Designing an antibody against a MoaD/ThiS family protein

The target is a MoaD/ThiS family protein from Nitrososphaerota, possibly a single domain of it, and the binder is an antibody Fv.

Target sequence: MITLKLLGSIKKYCGKESIIVHEKEIMISSIFSILYQNMSNSKHIDTENLLILINGVDLSISGNGKKIKSGDIVTIANLVHGG

Starting antibody: VH: DVQLQESGPSLVKPSQTLSLTCSVTGDRNIFNFRSWIRKFPGNRLEYMGYVLSAGDTDYNPSLKSRISITRDTSKNQYYLDLNSVTTEDTATYYCANWFLSYWGQGTLVTVSA VL: DIVLTQSPATLSVTPGNSVSLSCRASQSVKVPLHWYQQKSHESPRLLIKYSSYLNSGIPSRFSGSGSGTDFTLSINSVETEDFGMYFCQQDYSDHDTFGGGTKLEIK

Here is the predicted structure of the unmutated complex.
Amino acid sequence: MITLKLLGSIKKYCGKESIIVHEKEIMISSIFSILYQNMSNSKHIDTENLLILINGVDLSISGNGKKIKSGDIVTIANLVHGG
Amino acid sequence: DVQLQESGPSLVKPSQTLSLTCSVTGDRNIFNFRSWIRKFPGNRLEYMGYVLSAGDTDYNPSLKSRISITRDTSKNQYYLDLNSVTTEDTATYYCANWFLSYWGQGTLVTVSA
Amino acid sequence: DIVLTQSPATLSVTPGNSVSLSCRASQSVKVPLHWYQQKSHESPRLLIKYSSYLNSGIPSRFSGSGSGTDFTLSINSVETEDFGMYFCQQDYSDHDTFGGGTKLEIK
Repeated sequence: MITLKLLGSIKKYCGKESIIVHEKEIMISSIFSILYQNMSNSKHIDTENLLILINGVDLSISGNGKKIKSGDIVTIANLVHGG
Repeated sequence: DVQLQESGPSLVKPSQTLSLTCSVTGDRNIFNFRSWIRKFPGNRLEYMGYVLSAGDTDYNPSLKSRISITRDTSKNQYYLDLNSVTTEDTATYYCANWFLSYWGQGTLVTVSA
Repeated sequence: DIVLTQSPATLSVTPGNSVSLSCRASQSVKVPLHWYQQKSHESPRLLIKYSSYLNSGIPSRFSGSGSGTDFTLSINSVETEDFGMYFCQQDYSDHDTFGGGTKLEIK
């Protein structure tokens, strides 16, 4: 199973700190569809302003690409901007 | 704002390599996925592949033997090489971010003798 | 690959009327189905993400619905600026695919 760990405003908007996904493998876009289904206000997800970690490593350098597999812990938060 | 701009030759001869550059400005985005998409005459869109900030790639299987997507992190530039082109590779080529929410202006490449 | 079939290929409409555009997937894509507008000489513009969620800055006359294999983009009261091409795209599977497009033109 795949674990979504939700932080900061994402946790607040979903009303949950984690979501369990009972799949062997999914593409990252399915994770966003799950988030939208759990959001109290979907206007607060700006996909261009998200931090996504796969097992503690940024998605863009994790080596997984867009693919998420069973056993992965996906951490999702809004980015904290310096400006 | 993030801006993407494609550049390269507008005319390529059959059997040559099509080489394009995507120059990115204004990007503070930690999602450093850059995708290449092309639009054929007749309005058919084809997703070509992407490159990660770490250099890993994933390619459309139909192009896998001919395509190379690379990056130069010091220049914030991303490159598309398509080998052994034919007239069927004539298209407008776009670079985009991972979510396909920001696209470059596109560059038309004609493959003709 | 997942084939997305858009219909109709061309849709003629008088401004002020409402239209619906269809996208059908060859197999279920669940929810990751997105809609783009492309006007002449412009880049594609994301309208609707994840079947039904309006992208930032897109007028509320655009809406989307569906899941699985059947998806609809609706435009309530078409404006002259809406004419152009419309594409659906899925990123549910390993390989992103696009539909063949629907041309929205003035009647």

The site takes in a helical stretch from Ile28 to Gln37, strand residues Leu50 to Ile52, a short helix from Leu59 to Ile61, and loop residues including Glu23, Asp46 to Glu48, Asp58, Gly65 and Lys66. Numbering is sequential along each chain, rather than following an antibody scheme. Antibody residues are labelled heavy-chain or light-chain, and unlabelled residues are the target's.

All structures and shifts in binding here come from computation, not experiment. Each mutant is built from and compared with the current lead, which at first is the starting antibody.

1. Heavy-chain Phe33 rests on Leu59, Ser60 and Gly65, while light-chain Tyr50 lies against Ser29, Phe32, Ser33 and Tyr36. What follows from heavy-chain F33L/light-chain Y50R? Prediction: computed binding drops sharply, and the antibody cannot be placed reliably. Losing both rings probably removes broad contact surfaces, though neither change can be blamed alone.

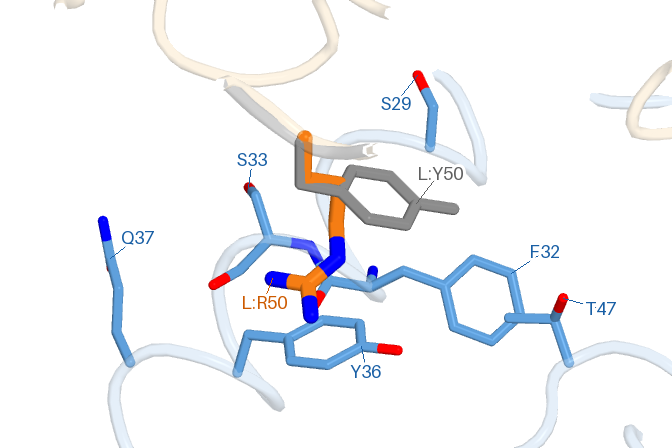
Light-chain Y50R is overlaid on the earlier pose near Ser29, Phe32, Ser33 and Tyr36, with the old side chain gray, the new one orange and target residues blue. The close-ups each come from a single predicted structure, whose polar contacts are dashed; some don't hold up in repeat predictions, and the text doesn't count them.

2. Heavy-chain Ser101 hydrogen-bonds to Glu48, and light-chain Tyr92 grazes Met27, Ser29 and Ser30. How does heavy-chain S101T/light-chain Y92W fare? Prediction: it ranks far worse, with no dependable pose. Both changes add bulk, so crowding at either position is possible.

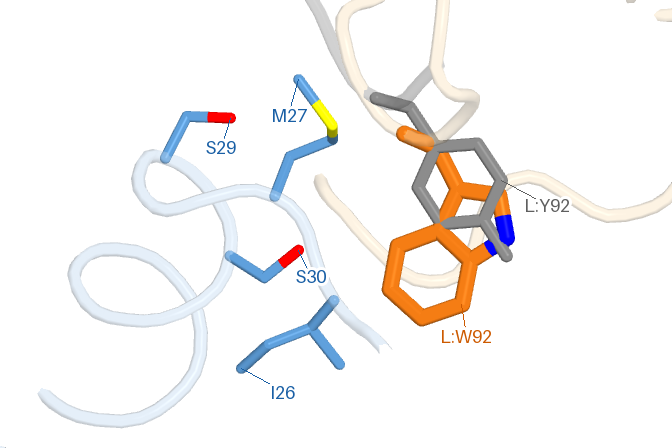
Light-chain Y92W is shown with Met27, Ser29 and Ser30.

3. Heavy-chain Trp98 contacts Ile28, Ile52, Leu59 and Lys66, and light-chain Tyr50 covers the helix around Phe32. What does heavy-chain W98Y/light-chain Y50P do? Prediction: the mutant underperforms badly in silico, and its placement is uncertain. Tyrosine may fill the hydrophobic patch less well than tryptophan, while proline gives up an aromatic face and could distort its loop.

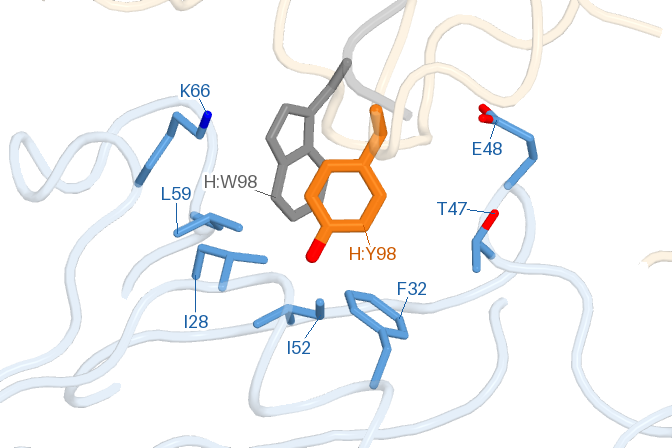
Heavy-chain W98Y is shown with Ile28, Ile52, Leu59 and Lys66.

4. Light-chain Pro32, in CDR-L1, sits against Ser29 and Ser33. What is the effect of light-chain P32S? Prediction: computed binding goes down steeply, and no trustworthy complex emerges. Serine may offer too little nonpolar surface to nestle against the helix.

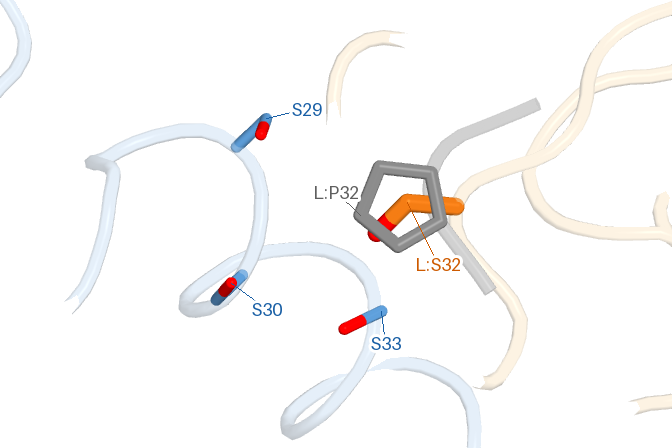
Light-chain P32S is shown with Ser29, Ser30 and Ser33.

5. Light-chain Tyr53 leans on Tyr36 and hydrogen-bonds to its backbone, while light-chain Ser93 only brushes Met27. Where does light-chain Y53N/S93M rank? Prediction: far worse than the current lead, without a settled pose. Asparagine may be too short to preserve the Tyr36 contacts, although the methionine could also contribute.

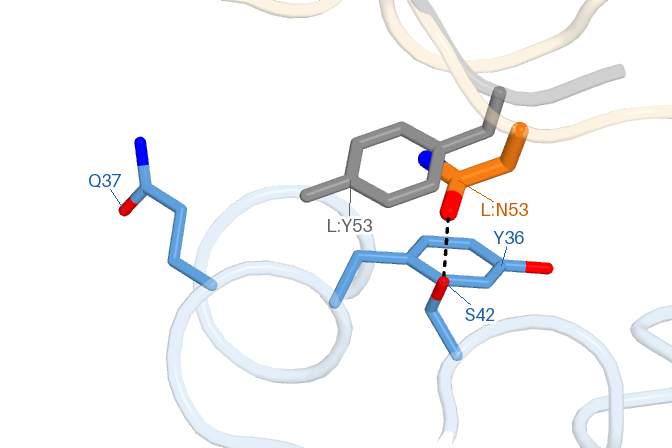
Light-chain Y53N is shown with Tyr36, Gln37 and Ser42.

6. Light-chain Pro32 still meets Ser29 and Ser33. What happens with light-chain P32T? Prediction: computed binding is about the same, and the current lead stays. Threonine keeps the contact with Ser29 but not Ser33. Its extra methyl group may supply packing that serine lacks, which suggests that proline's ring is not essential.

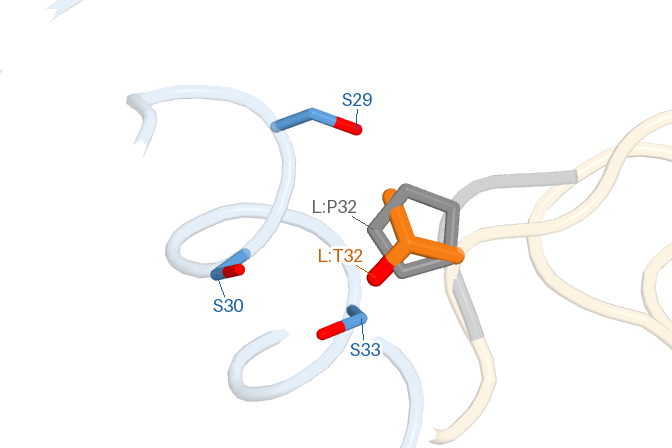
Light-chain P32T is shown with Ser29, Ser30 and Ser33.

7. Heavy-chain Ile30 skims Asp58 and Ser60. Heavy-chain Tyr50 lies over Gly65 and Lys66 and hydrogen-bonds to the Lys66 backbone. How does heavy-chain I30T/Y50L compare? Prediction: it ranks much worse and cannot be positioned with confidence. Leucine has no hydroxyl for that hydrogen bond, a plausible cause, though this pair does not isolate it.

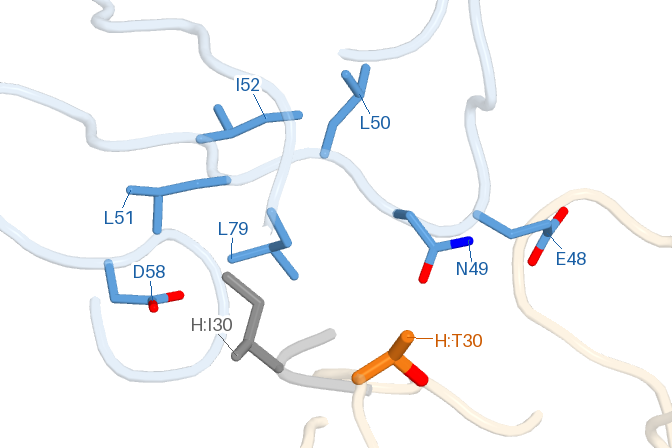
Heavy-chain I30T is shown with Leu50, Leu51, Ile52 and Asp58.

8. Light-chain Asp91 fits against Ser29, hydrogen-bonding through both backbone and side chain. What comes of light-chain D91K? Prediction: a large fall in computed binding, with the pose left in doubt. Lysine is longer and cannot accept the side-chain hydrogen bond, and its positive charge may be unwelcome near Lys66.

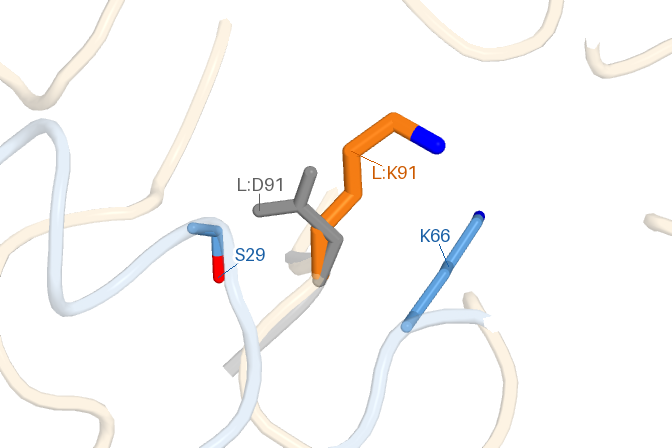
Light-chain D91K is overlaid on the earlier pose beside Ser29 and Lys66.

9. Light-chain Lys30 forms a salt bridge with Glu23. How does light-chain K30V perform? Prediction: it underperforms by a wide margin in silico, yielding no reliable complex. Valine is short and uncharged, so the lost salt bridge is the likeliest explanation.

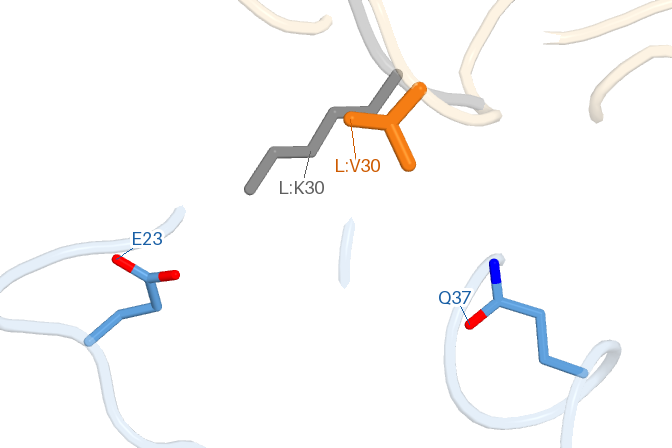
Light-chain K30V is shown with Glu23 and Gln37.

10. Heavy-chain Phe99 touches Phe32 and Thr47. Light-chain Asp94 pairs with Lys67 but lies near the like-charged Glu25. What does heavy-chain F99Q/light-chain D94E bring? Prediction: computed binding goes up, and this mutant becomes the current lead. The glutamine sits against Thr47 and hydrogen-bonds to its backbone and side chain, while the glutamate keeps both charged neighbours. Heavy-chain Leu52 loses contact with Ser60, and heavy-chain Trp98 with Leu59. The new hydrogen bonds may explain the gain, but neither change is tried alone.

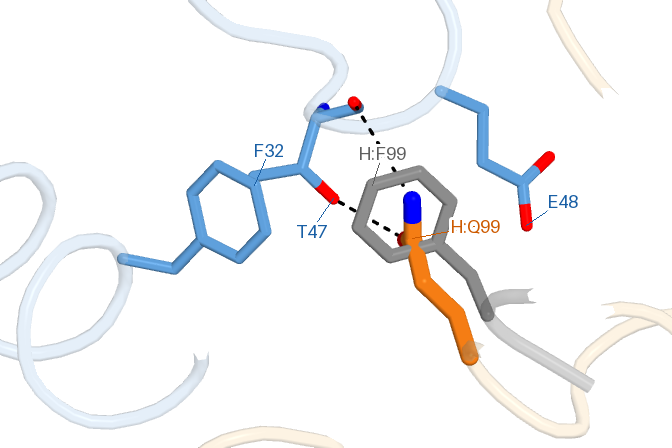
Heavy-chain F99Q is shown with Phe32, Thr47 and Glu48.

11. Heavy-chain Phe33 now rests on Leu59 and Gly65, and heavy-chain Ser53 hydrogen-bonds to the Ser60 backbone. What is the result of heavy-chain F33V/S53G? Prediction: the mutant ranks worse. The glycine bonds to Ser60 backbone to backbone, but the valine makes no steady target contact. The lost ring seems the likelier cost, although glycine could also loosen its loop.

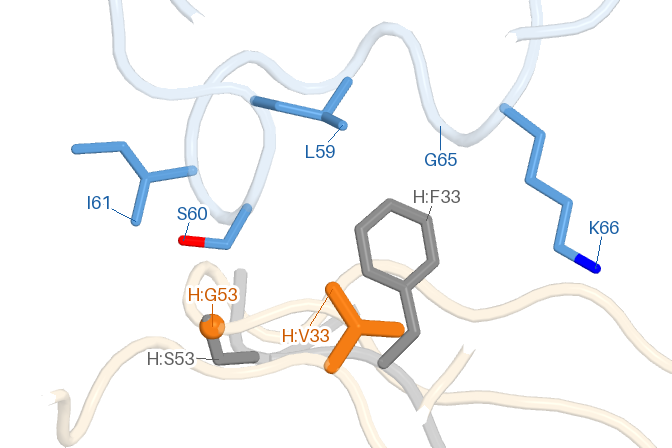
Heavy-chain F33V/S53G is shown with Leu59, Ser60, Gly65 and Lys66.

12. Heavy-chain Asn32 makes only glancing contact with Ser60. What does heavy-chain N32G do? Prediction: the ranking is essentially unchanged, and the change is not carried forward. Glycine grazes Ser60 too, suggesting that the asparagine side chain contributes little.

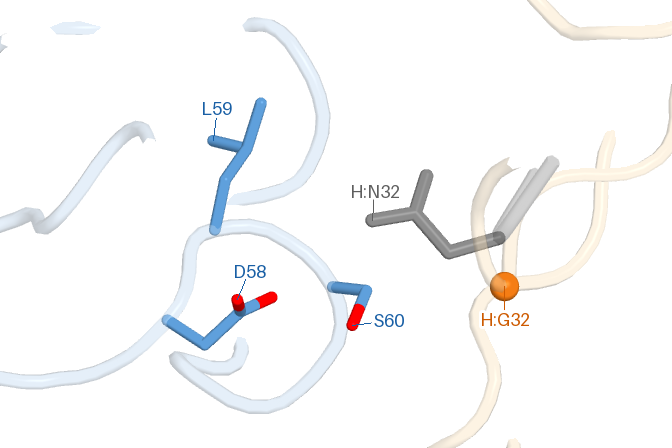
Heavy-chain N32G is shown with Asp58, Leu59 and Ser60.

13. Light-chain Tyr92 lightly touches Met27, Ser29 and Ser30. How does light-chain Y92D fare? Prediction: computed binding goes down. The aspartate grazes only Met27. Light-chain Lys49 gains packing against Tyr36, but heavy-chain Tyr50 and Leu52 both lose Gly65, and light-chain Pro32 loses Ser33. These scattered shifts suggest that the tyrosine helps seat the antibody despite its faint contacts.

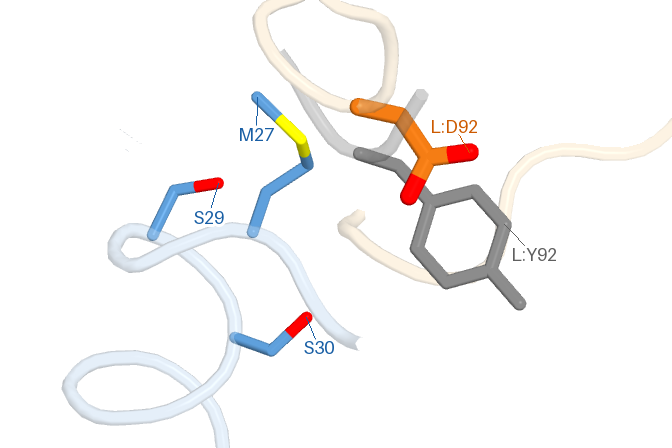
Light-chain Y92D is shown with Met27, Ser29 and Ser30.

14. Heavy-chain Asp56, in CDR-H2, just reaches Gly63. What follows from heavy-chain D56G? Prediction: the mutant outperforms the current lead in silico and replaces it. The glycine has no steady target contact, and heavy-chain Tyr47 loses its hydrogen bond to Lys66, so the contacts do not explain the gain. Shedding an unpaired charge or freeing the loop might help.

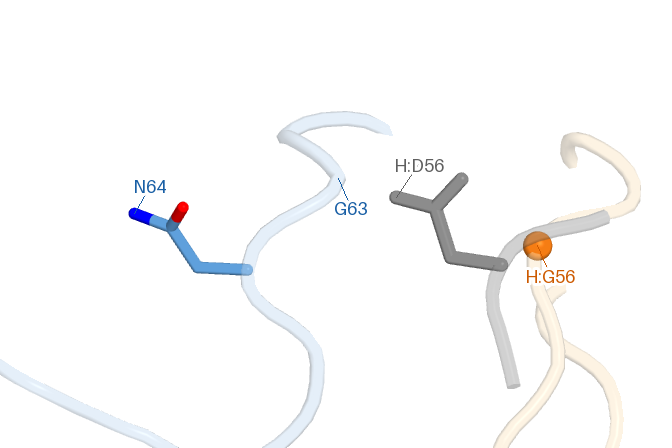
Heavy-chain D56G is shown with Gly63 and Asn64.

15. Light-chain Val31 abuts Ser33, while light-chain Asp91 sits against Ser29 and bonds to it through its own backbone. Where does light-chain V31L/D91I land? Prediction: it ranks far worse, with no credible pose. Bulkier hydrophobic groups may fit poorly against these serines. Both replacements for the aspartate accompany large losses, though here the leucine may share responsibility.

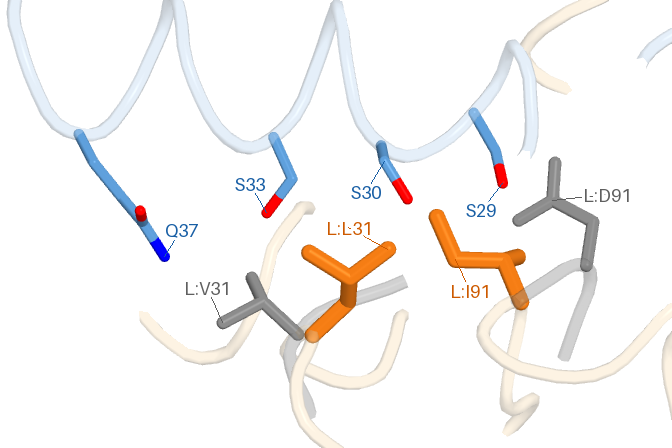
Light-chain V31L/D91I is shown with Ser29, Ser30 and Ser33.

16. Heavy-chain Phe31, which began against Leu51, Ile52 and Leu59, lies against Asp58 in the current lead. What is the effect of heavy-chain F31R? Prediction: computed binding goes up, and the mutant takes over as the current lead. The arginine forms a salt bridge with Asp58 and a hydrogen bond to the Leu50 backbone. Heavy-chain Arg28 also gains a salt bridge with Asp46, heavy-chain Asn97 a hydrogen bond to Glu48, and heavy-chain Gln99 contact with Phe32. A long, positive hydrogen-bond donor probably suits this acidic surface better than a phenyl ring.

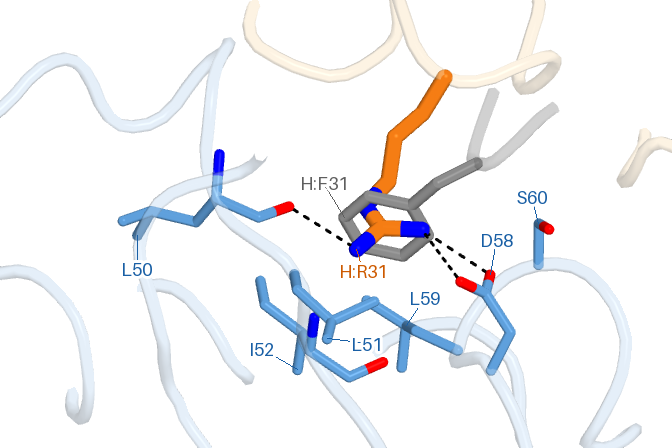
Heavy-chain F31R is shown with Leu50, Leu51, Ile52 and Asp58.

The best design overall is this last mutant, carrying heavy-chain F31R/D56G/F99Q and light-chain D94E. It ranks far better than the starting antibody, and its interface is predicted with confidence.

Final antibody: VH: DVQLQESGPSLVKPSQTLSLTCSVTGDRNIRNFRSWIRKFPGNRLEYMGYVLSAGGTDYNPSLKSRISITRDTSKNQYYLDLNSVTTEDTATYYCANWQLSYWGQGTLVTVSA VL: DIVLTQSPATLSVTPGNSVSLSCRASQSVKVPLHWYQQKSHESPRLLIKYSSYLNSGIPSRFSGSGSGTDFTLSINSVETEDFGMYFCQQDYSEHDTFGGGTKLEIK

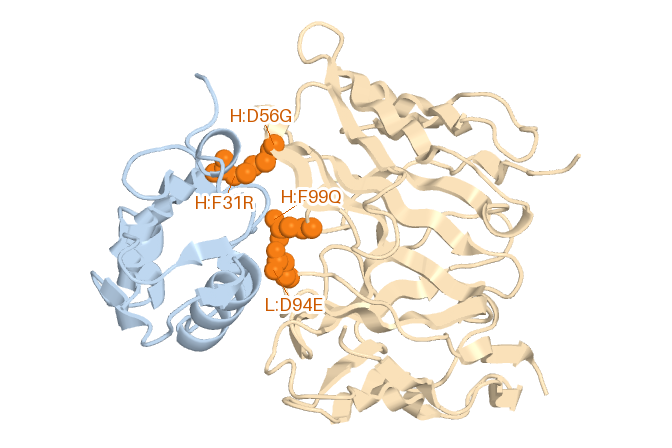
The final complex is shown with the target pale blue, the antibody pale orange and side chains that differ from the start as orange spheres.

The predictions favor an aromatic core: heavy-chain Trp98 against Ile28, Phe32, Leu59 and Lys66, heavy-chain Phe33 and Tyr50 along Leu59 to Lys66, and light-chain Tyr50 and Tyr53 on the helix bearing Tyr36. Every mutant replacing one of these ranks worse, although each carries a second change.

Around that core, they favor complementary charges and hydrogen bonds: heavy-chain Arg31 for Asp58, heavy-chain Arg28 for Asp46, light-chain Lys30 for Glu23, and an acid at light-chain 94 for Lys67. Neutral polar side chains at heavy-chain 97, 99 and 101 serve Thr47 and Glu48. Near Ser29, the preference is for compact residues, with aspartate at light-chain 91 and proline or threonine at light-chain 32. Glycine ranks better than aspartate at heavy-chain 56, for reasons that remain unclear.

The predictions argue against stripping away the aromatic rings, removing the charge at light-chain 30, and placing serine at light-chain 32, lysine at light-chain 91 or aspartate at light-chain 92.